# Nanobody replacements against a Bacillota DUF2977 domain-containing protein

Target, a DUF2977 domain-containing protein from Bacillota: MQVLLNEQGFVLSFAFIGNMPDAIDAPEPADPMHFAEHYSAYKLIDGQLTFDAEQDKALQNDALLDDLRVRRERECFSVINRGQLWYDNLSAAQRTELQVWYAAWLAVTDTLVVPEWPEWIT

Starting nanobody, numbered sequentially along the chain: QVQLVESGGGLVQAGGSLRLSCAASGFTISRHNMAWYRQAPGKEREWVAAIHPYGDLTKYADSVKGRFTISRDNAKNTVYLQMNSLKPEDTAVYYCYVVLRGAYWGQGTQVTVSA

In silico complex, binder last:
């Protein structure tokens, strides 16, 4: 089979049949189905495609953090990026609550705590 | 109907260990981020640890990192906080926390670490 590796030696892409530009030859892994699902966590070590379970966990955790970042874009930044006319109609108490809410969303990937929606945000 | 019940607090000497439990009812923890907070006498409630519903993604406050471990048992609908190498500074009421449509807190469990 053919594999393309990143700078750290992990698989970026693969082909069981055919040739890819800049790819190298590698033996087919012992479990091709697991490889196809988890290939980004495989590294070529001594001519063998070797599964790195710590890398797989790190990649999975990064994807979970990215999901929180996408949610922050949809729920928080869409509100924060409203125009000045919207901000001009906020009370002082609402502005303070908004800043606390925004700060909690900025920290969401560090705390995993999604803040509660302020009731007055429509 | 949503309820969080903490248990496992107590008095322990510095360097000792405790395991806190948070039994949840009225929802399933398997789909929600769960967190532990604590409040020491005369201080504001502070975030301690959190766990994502999927995978092994956990986060910790710097003051407890390497000493505390958050975990979950979805079959028991329970979140745990394993607290090792306890210090007098860890003395606080510990609260379980979740955000569903609103924020929910447990009643808290007292942890007291003597010198």

All structures and binding outcomes here are computer predictions, not measurements.

## Y to L at position 54, D to G at position 56

With these replacements, interaction with the target is predicted to be strongly disfavoured. In the binder's CDR2 loop, Y54 rests against target L64 and D56 forms a salt bridge with target K57. The mutant gives up both the ring and the charge, and has no reliable bound structure from which to read new contacts. The starting design remains the parent sequence.

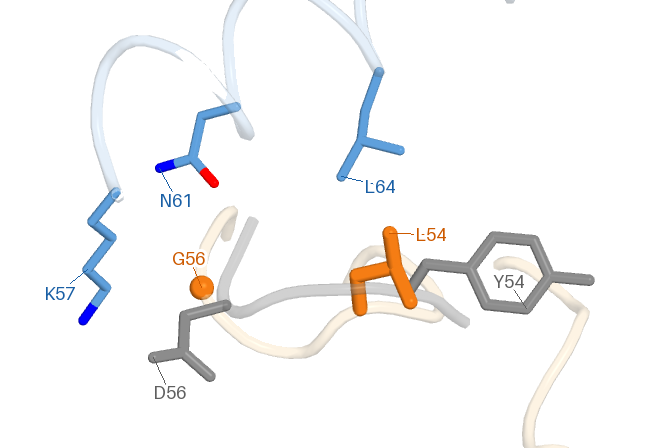
Y to L at position 54 and D to G at position 56, with old side chains gray, new ones orange, and target K57, N61 and L64 blue. Throughout, dashed lines are the polar contacts of just the one model drawn; only those that persist from model to model count as bonds in the text.

## G to V at position 55, L to M at position 57

In the model, this pair makes the binder far less sticky toward the target, and it is dropped. Binder G55 only grazes target Q60 and L64, while L57 nestles among target N61, L64, L65 and L112. Valine may strain the loop, or flexible methionine may fill that largely hydrophobic patch less well.

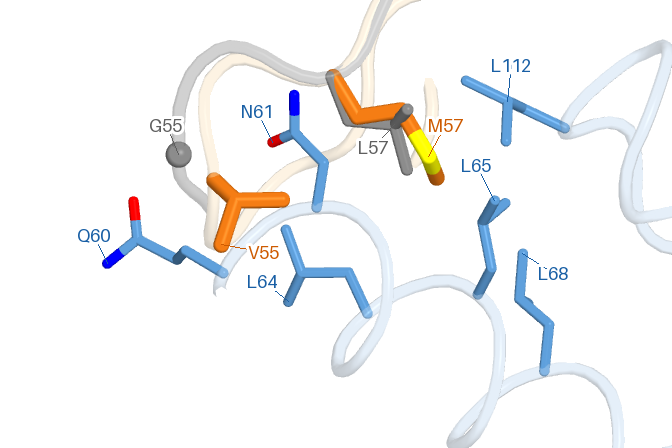
G to V at position 55 and L to M at position 57, near target Q60, N61, L64, L65 and L112.

## Y to L at position 54, D to N at position 56

These replacements probably impair binding severely, with no convincing complex predicted. Asparagine keeps roughly the shape of binder D56 but cannot form its salt bridge to target K57, and leucine again replaces the ring against target L64. Either could be responsible, and the parent sequence stays.

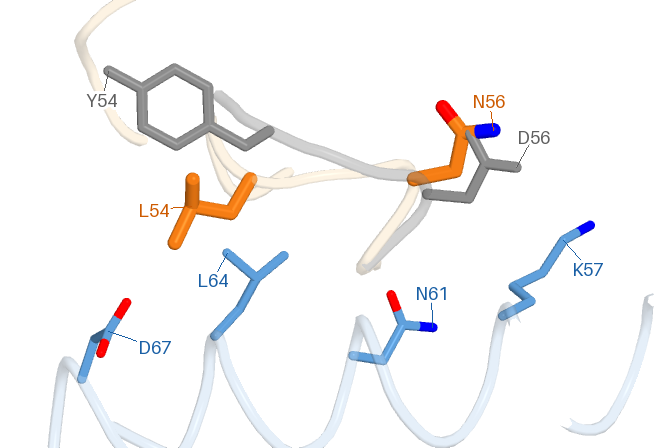
Y to L at position 54 and D to N at position 56, beside target K57, N61, L64 and D67.

## Y to E at position 54, D to G at position 56, G to R at position 102

Predicted affinity after these replacements is improved, and all three enter the parent sequence. Binder E54 still lies against target L64, while G56 only brushes target K57, so neither the ring nor the salt bridge is indispensable.

In CDR3, R102 leans on target E116, which glycine scarcely reaches, and the backbone of binder A103 gains a hydrogen bond to the same residue. A long, positive side chain plausibly suits this acidic spot, though its contribution is not isolated.

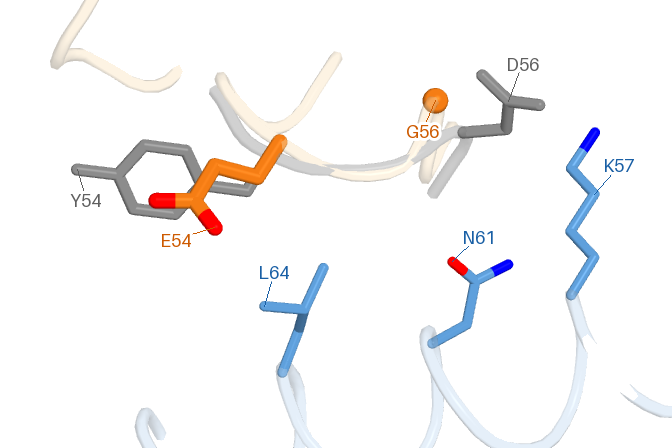
Y to E at position 54 and D to G at position 56, with target K57, N61 and L64.

## E to Q at position 54, L to I at position 57

For this mutant, interaction is expected to be heavily disfavoured, so the parent sequence stands. Glutamine removes the binder's charge next to target L64, and isoleucine moves a branch point in the side chain touching target N61, L64, L65 and L112. Both look conservative, which suggests that charge at 54, exact shape at 57, or both matter.

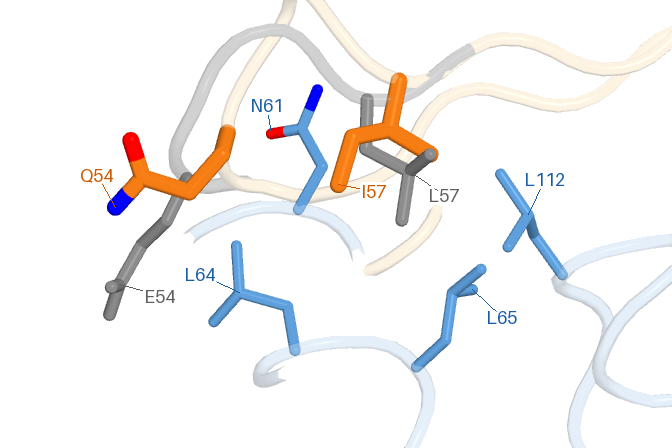
E to Q at position 54 and L to I at position 57, facing target N61, L64, L65 and L112.

## I to L at position 51, Y to W at position 97

As modelled, these replacements leave the binder much less sticky, and neither is kept. Binder I51 has only glancing contact with target L112, whereas Y97 sits against target V113. The larger tryptophan may not fit there, although no dependable complex is available to check.

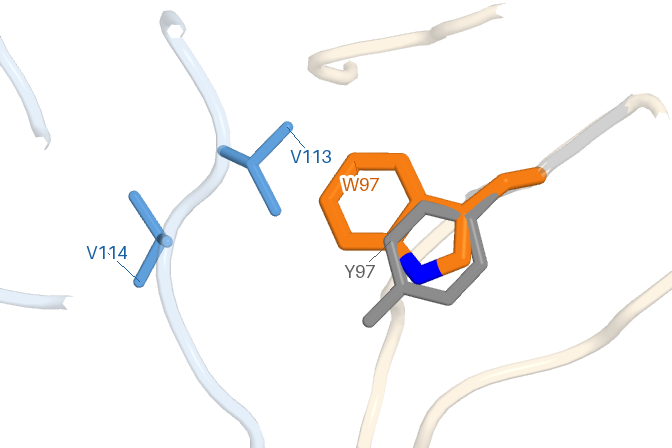
Y to W at position 97, beside target V113 and V114.

## A to M at position 35, H to Q at position 52

This pair is predicted to impair binding greatly and is set aside. Binder A35 just reaches target V113, so a long methionine could crowd that spot. Glutamine also removes the H52 ring that rests on target L64, an equally possible cause.

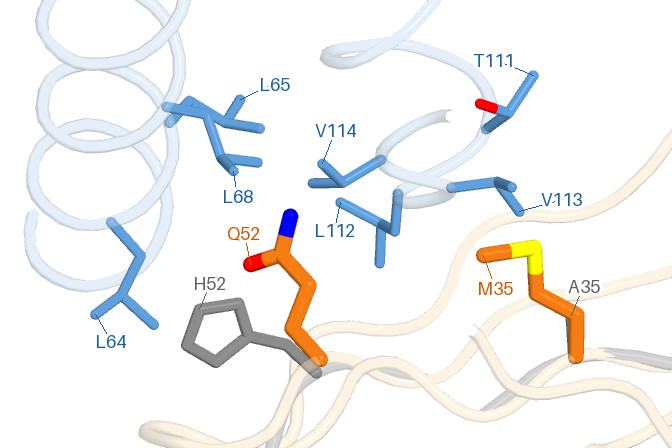
A to M at position 35 and H to Q at position 52, with target residues including L64, L112 and V113.

## H to R at position 52, L to W at position 57, Y to M at position 97

Computed affinity after this trio is sharply reduced, leaving the parent sequence unchanged. Three packing residues change together: binder H52 on target L64, L57 in the leucine-rich patch, and Y97 on target V113. Added charge and bulk in CDR2 may suit those nonpolar surfaces poorly, and methionine lacks tyrosine's flat face.

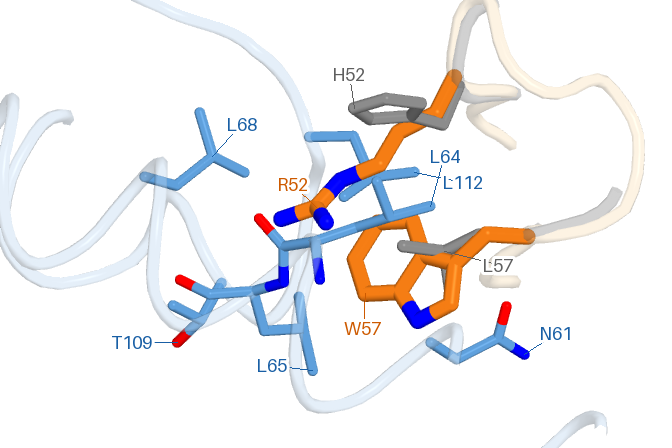
H to R at position 52 and L to W at position 57, near target N61, L64, L65 and L112.

## N to Y at position 33, E to I at position 54, R to N at position 101

With these three, modelled interaction is strongly disfavoured, and none carries forward. Binder N33 touches target L112 and hydrogen-bonds to its backbone, a geometry that bulky tyrosine is unlikely to reproduce. The mutant also alters E54, against target L64, and R101, which skims target E116 and W117, so the cause is unresolved.

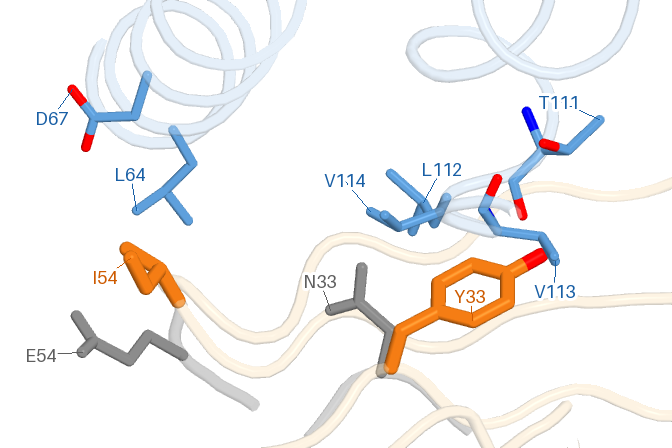
N to Y at position 33 and E to I at position 54, with target L64, D67 and T111 through V114.

## N to Y at position 33, Y to W at position 97

In the prediction, this pair renders the binder far less sticky, so it is discarded. Binder N33 and Y97 meet adjacent target loop residues, L112 and V113. Enlarging both may push that loop away and break the backbone hydrogen bond.

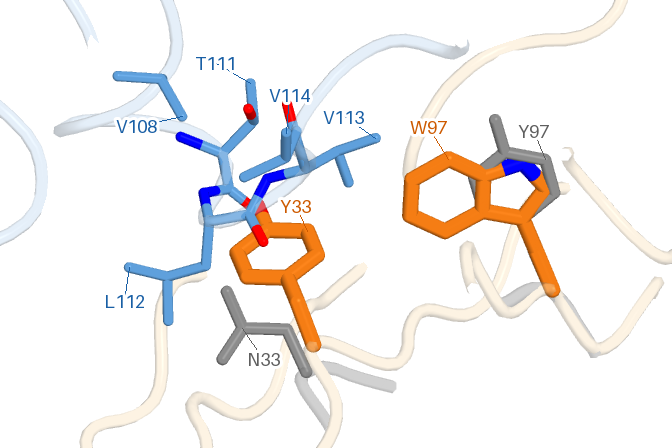
N to Y at position 33 and Y to W at position 97, alongside target V108 and T111 through V114.

## E to L at position 54, V to K at position 99

These replacements are expected to impair binding badly, and the parent sequence holds. Binder V99 lightly touches target V114, P115 and E116. Lysine might seem a natural partner for that glutamate, but its charge could end up partly buried. Leucine at 54, beside target L64, again appears in a losing mutant, though never alone.

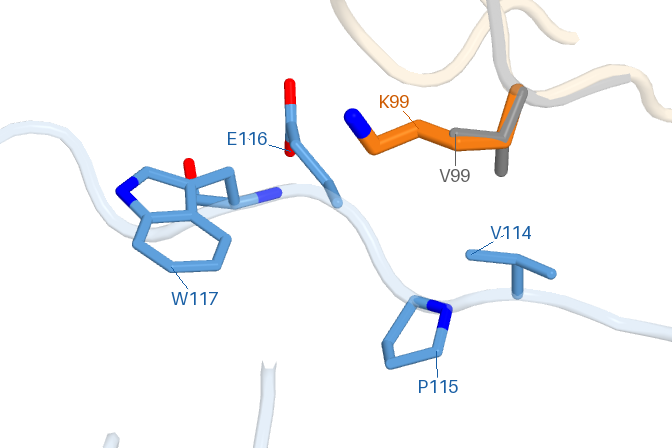
V to K at position 99, next to target V114, P115, E116 and W117.

## E to G at position 54, L to Y at position 57

Modelled affinity after this pair is much reduced, and both are dropped. Glycine removes the binder side chain lying on target L64. Tyrosine may be too large or polar for the place L57 occupies among target N61, L64, L65 and L112.

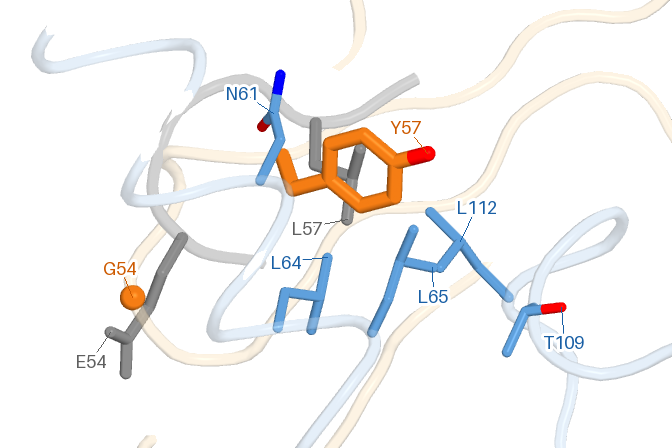
E to G at position 54 and L to Y at position 57, with target N61, L64, L65, T109 and L112.

## A to V at position 50, G to D at position 55, L to R at position 57

Interaction is predicted to be strongly disfavoured in this mutant, so the parent sequence stays. Binder A50 sits directly against target L112 and may have little room to grow, while arginine at 57 brings charge to the leucine-rich patch. G55 has no steady target contact here, but replacing it could distort CDR2.

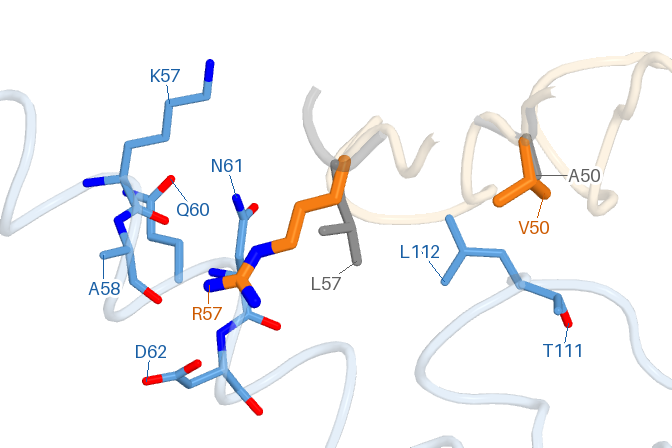
A to V at position 50 and L to R at position 57, with target residues including N61, D62, T111 and L112.

## L to I at position 57, V to I at position 99, R to K at position 102

By computation, this set makes the binder much less sticky, and it is not retained. Each replacement preserves chemical class but alters shape: at 57 against the target's leucines, at 99 near target V114 through E116, and at 102 against target E116. Isoleucine at 57 is a suspect, since an earlier losing mutant shares it.

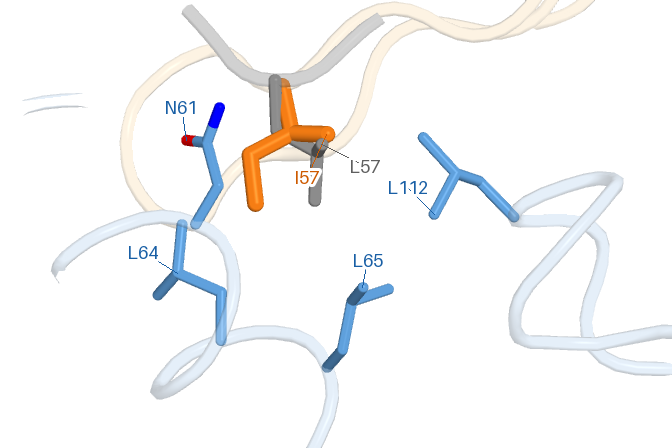
L to I at position 57, among target N61, L64, L65 and L112.

## H to Y at position 32, A to S at position 103

This pair is predicted to improve binding, and both join the parent sequence. Binder position 32 has no lasting target contact with either side chain. A103 hydrogen-bonds to target E116 through its backbone, and S103 also bonds to E116 while offering a hydroxyl well suited to a carboxylate. That may explain the gain, though Y32 could help indirectly.

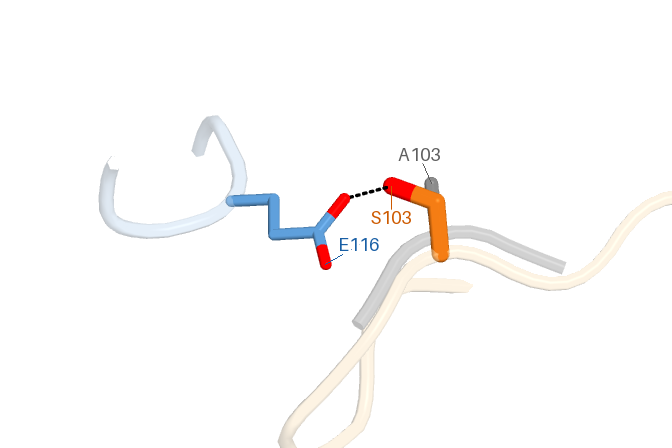
A to S at position 103, beside target E116.

## I to V at position 51, V to I at position 99, S to W at position 103

Expected affinity after these replacements is greatly reduced, so none is adopted. Binder I51 only brushes target L112, as V99 does target V114 and E116. The clearest chemical change is at 103, where a bulky ring replaces the serine bonded to target E116, although the two subtler replacements could also contribute.

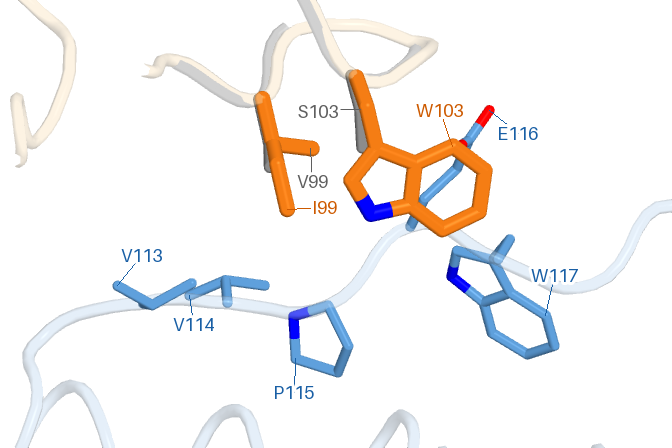
V to I at position 99 and S to W at position 103, along target V113 through W117.

## I to V at position 29, P to S at position 53

With this pair, predicted interaction is favoured, and the mutant becomes the parent sequence. Neither binder position makes steady contact with the target before or after, so the contacts do not explain the gain. An effect on CDR1 or CDR2 shape is one possibility.

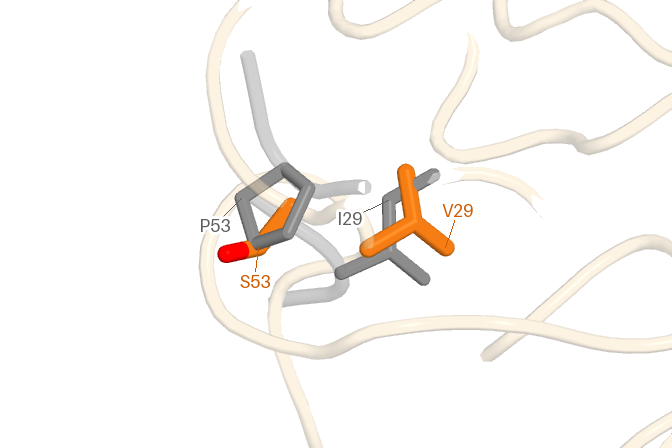
I to V at position 29 and P to S at position 53, with no target residue near enough to draw.

## Y to F at position 97, V to T at position 99

In the model, these replacements leave the binder about as sticky as before, and the parent sequence is retained. F97 rests on target V113 just as tyrosine does, suggesting the ring matters more than its hydroxyl. V99 now lies against target E116, and T99 keeps that contact while adding a hydrogen bond to the backbone of target V114. The new bond may merely repay the cost of taking a hydroxyl out of water, or the two replacements may offset each other.

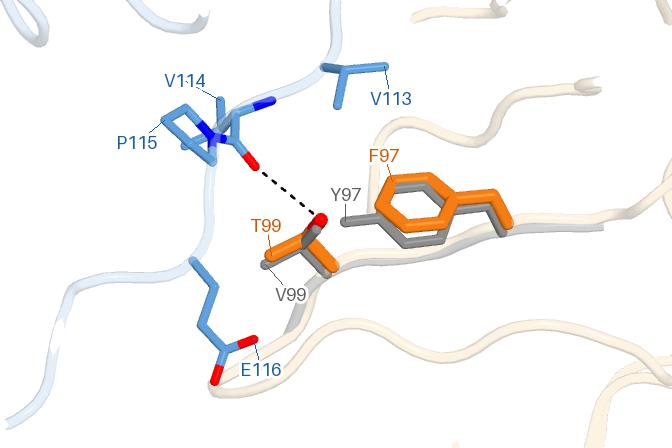
Y to F at position 97 and V to T at position 99, with target V113 through E116.

## N to S at position 33, R to W at position 102, S to G at position 103

This trio is computed to impair binding severely and is dropped. Serine may be too short to maintain the bond from binder N33 to the backbone of target L112. Meanwhile, target E116 loses both the neighbouring charge of R102 and the hydroxyl of S103.

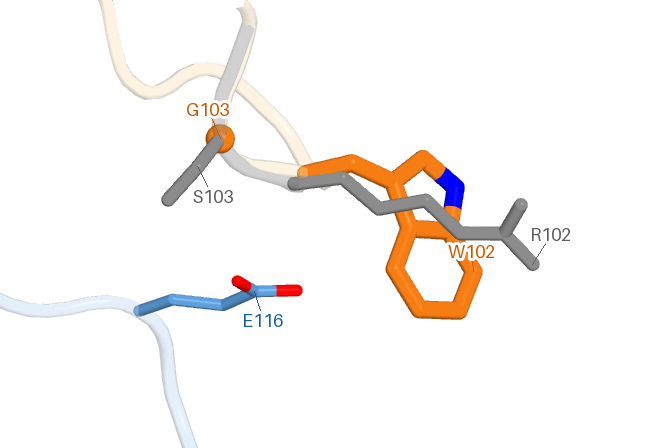
R to W at position 102 and S to G at position 103, next to target E116.

## The resulting design

The best sequence overall: QVQLVESGGGLVQAGGSLRLSCAASGFTVSRYNMAWYRQAPGKEREWVAAIHSEGGLTKYADSVKGRFTISRDNAKNTVYLQMNSLKPEDTAVYYCYVVLRRSYWGQGTQVTVSA

It carries binder V29, Y32, S53, E54, G56, R102 and S103. Its predicted binding is far better than the starting design's, with moderate confidence in the modelled interface.

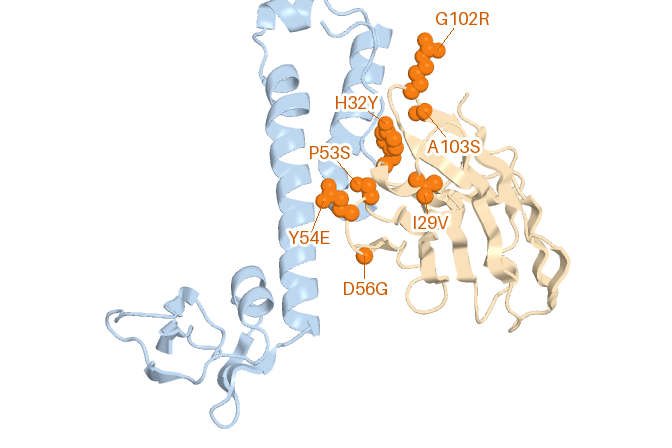
The whole final complex, with the target pale blue, the binder pale orange and side chains that differ from the start as orange spheres.

## What this target wants from a binder

The predictions favour close packing around target L64, L65 and L112, supplied by binder L57, the H52 ring and a small A50. E54 also lies against target L64, without needing to be aromatic. Along the target's loop, binder N33 and W47 hydrogen-bond to the backbones of L112 and T111 respectively, and binder K59 rests on target D110 and L112. A single aromatic ring at 97, Y or F, covers target V113.

Around target E116, the favoured arrangement is a compact V or T at binder position 99, arginine at 102 and a small hydrogen-bonding serine at 103.

The predictions argue against replacing binder L57 or N33, since every mutant that does so fares far worse. They also discourage leucine or isoleucine at 54, larger residues at 99, and tryptophan at 97, 102 or 103. Because every mutant combines replacements, these preferences are inferences about each position.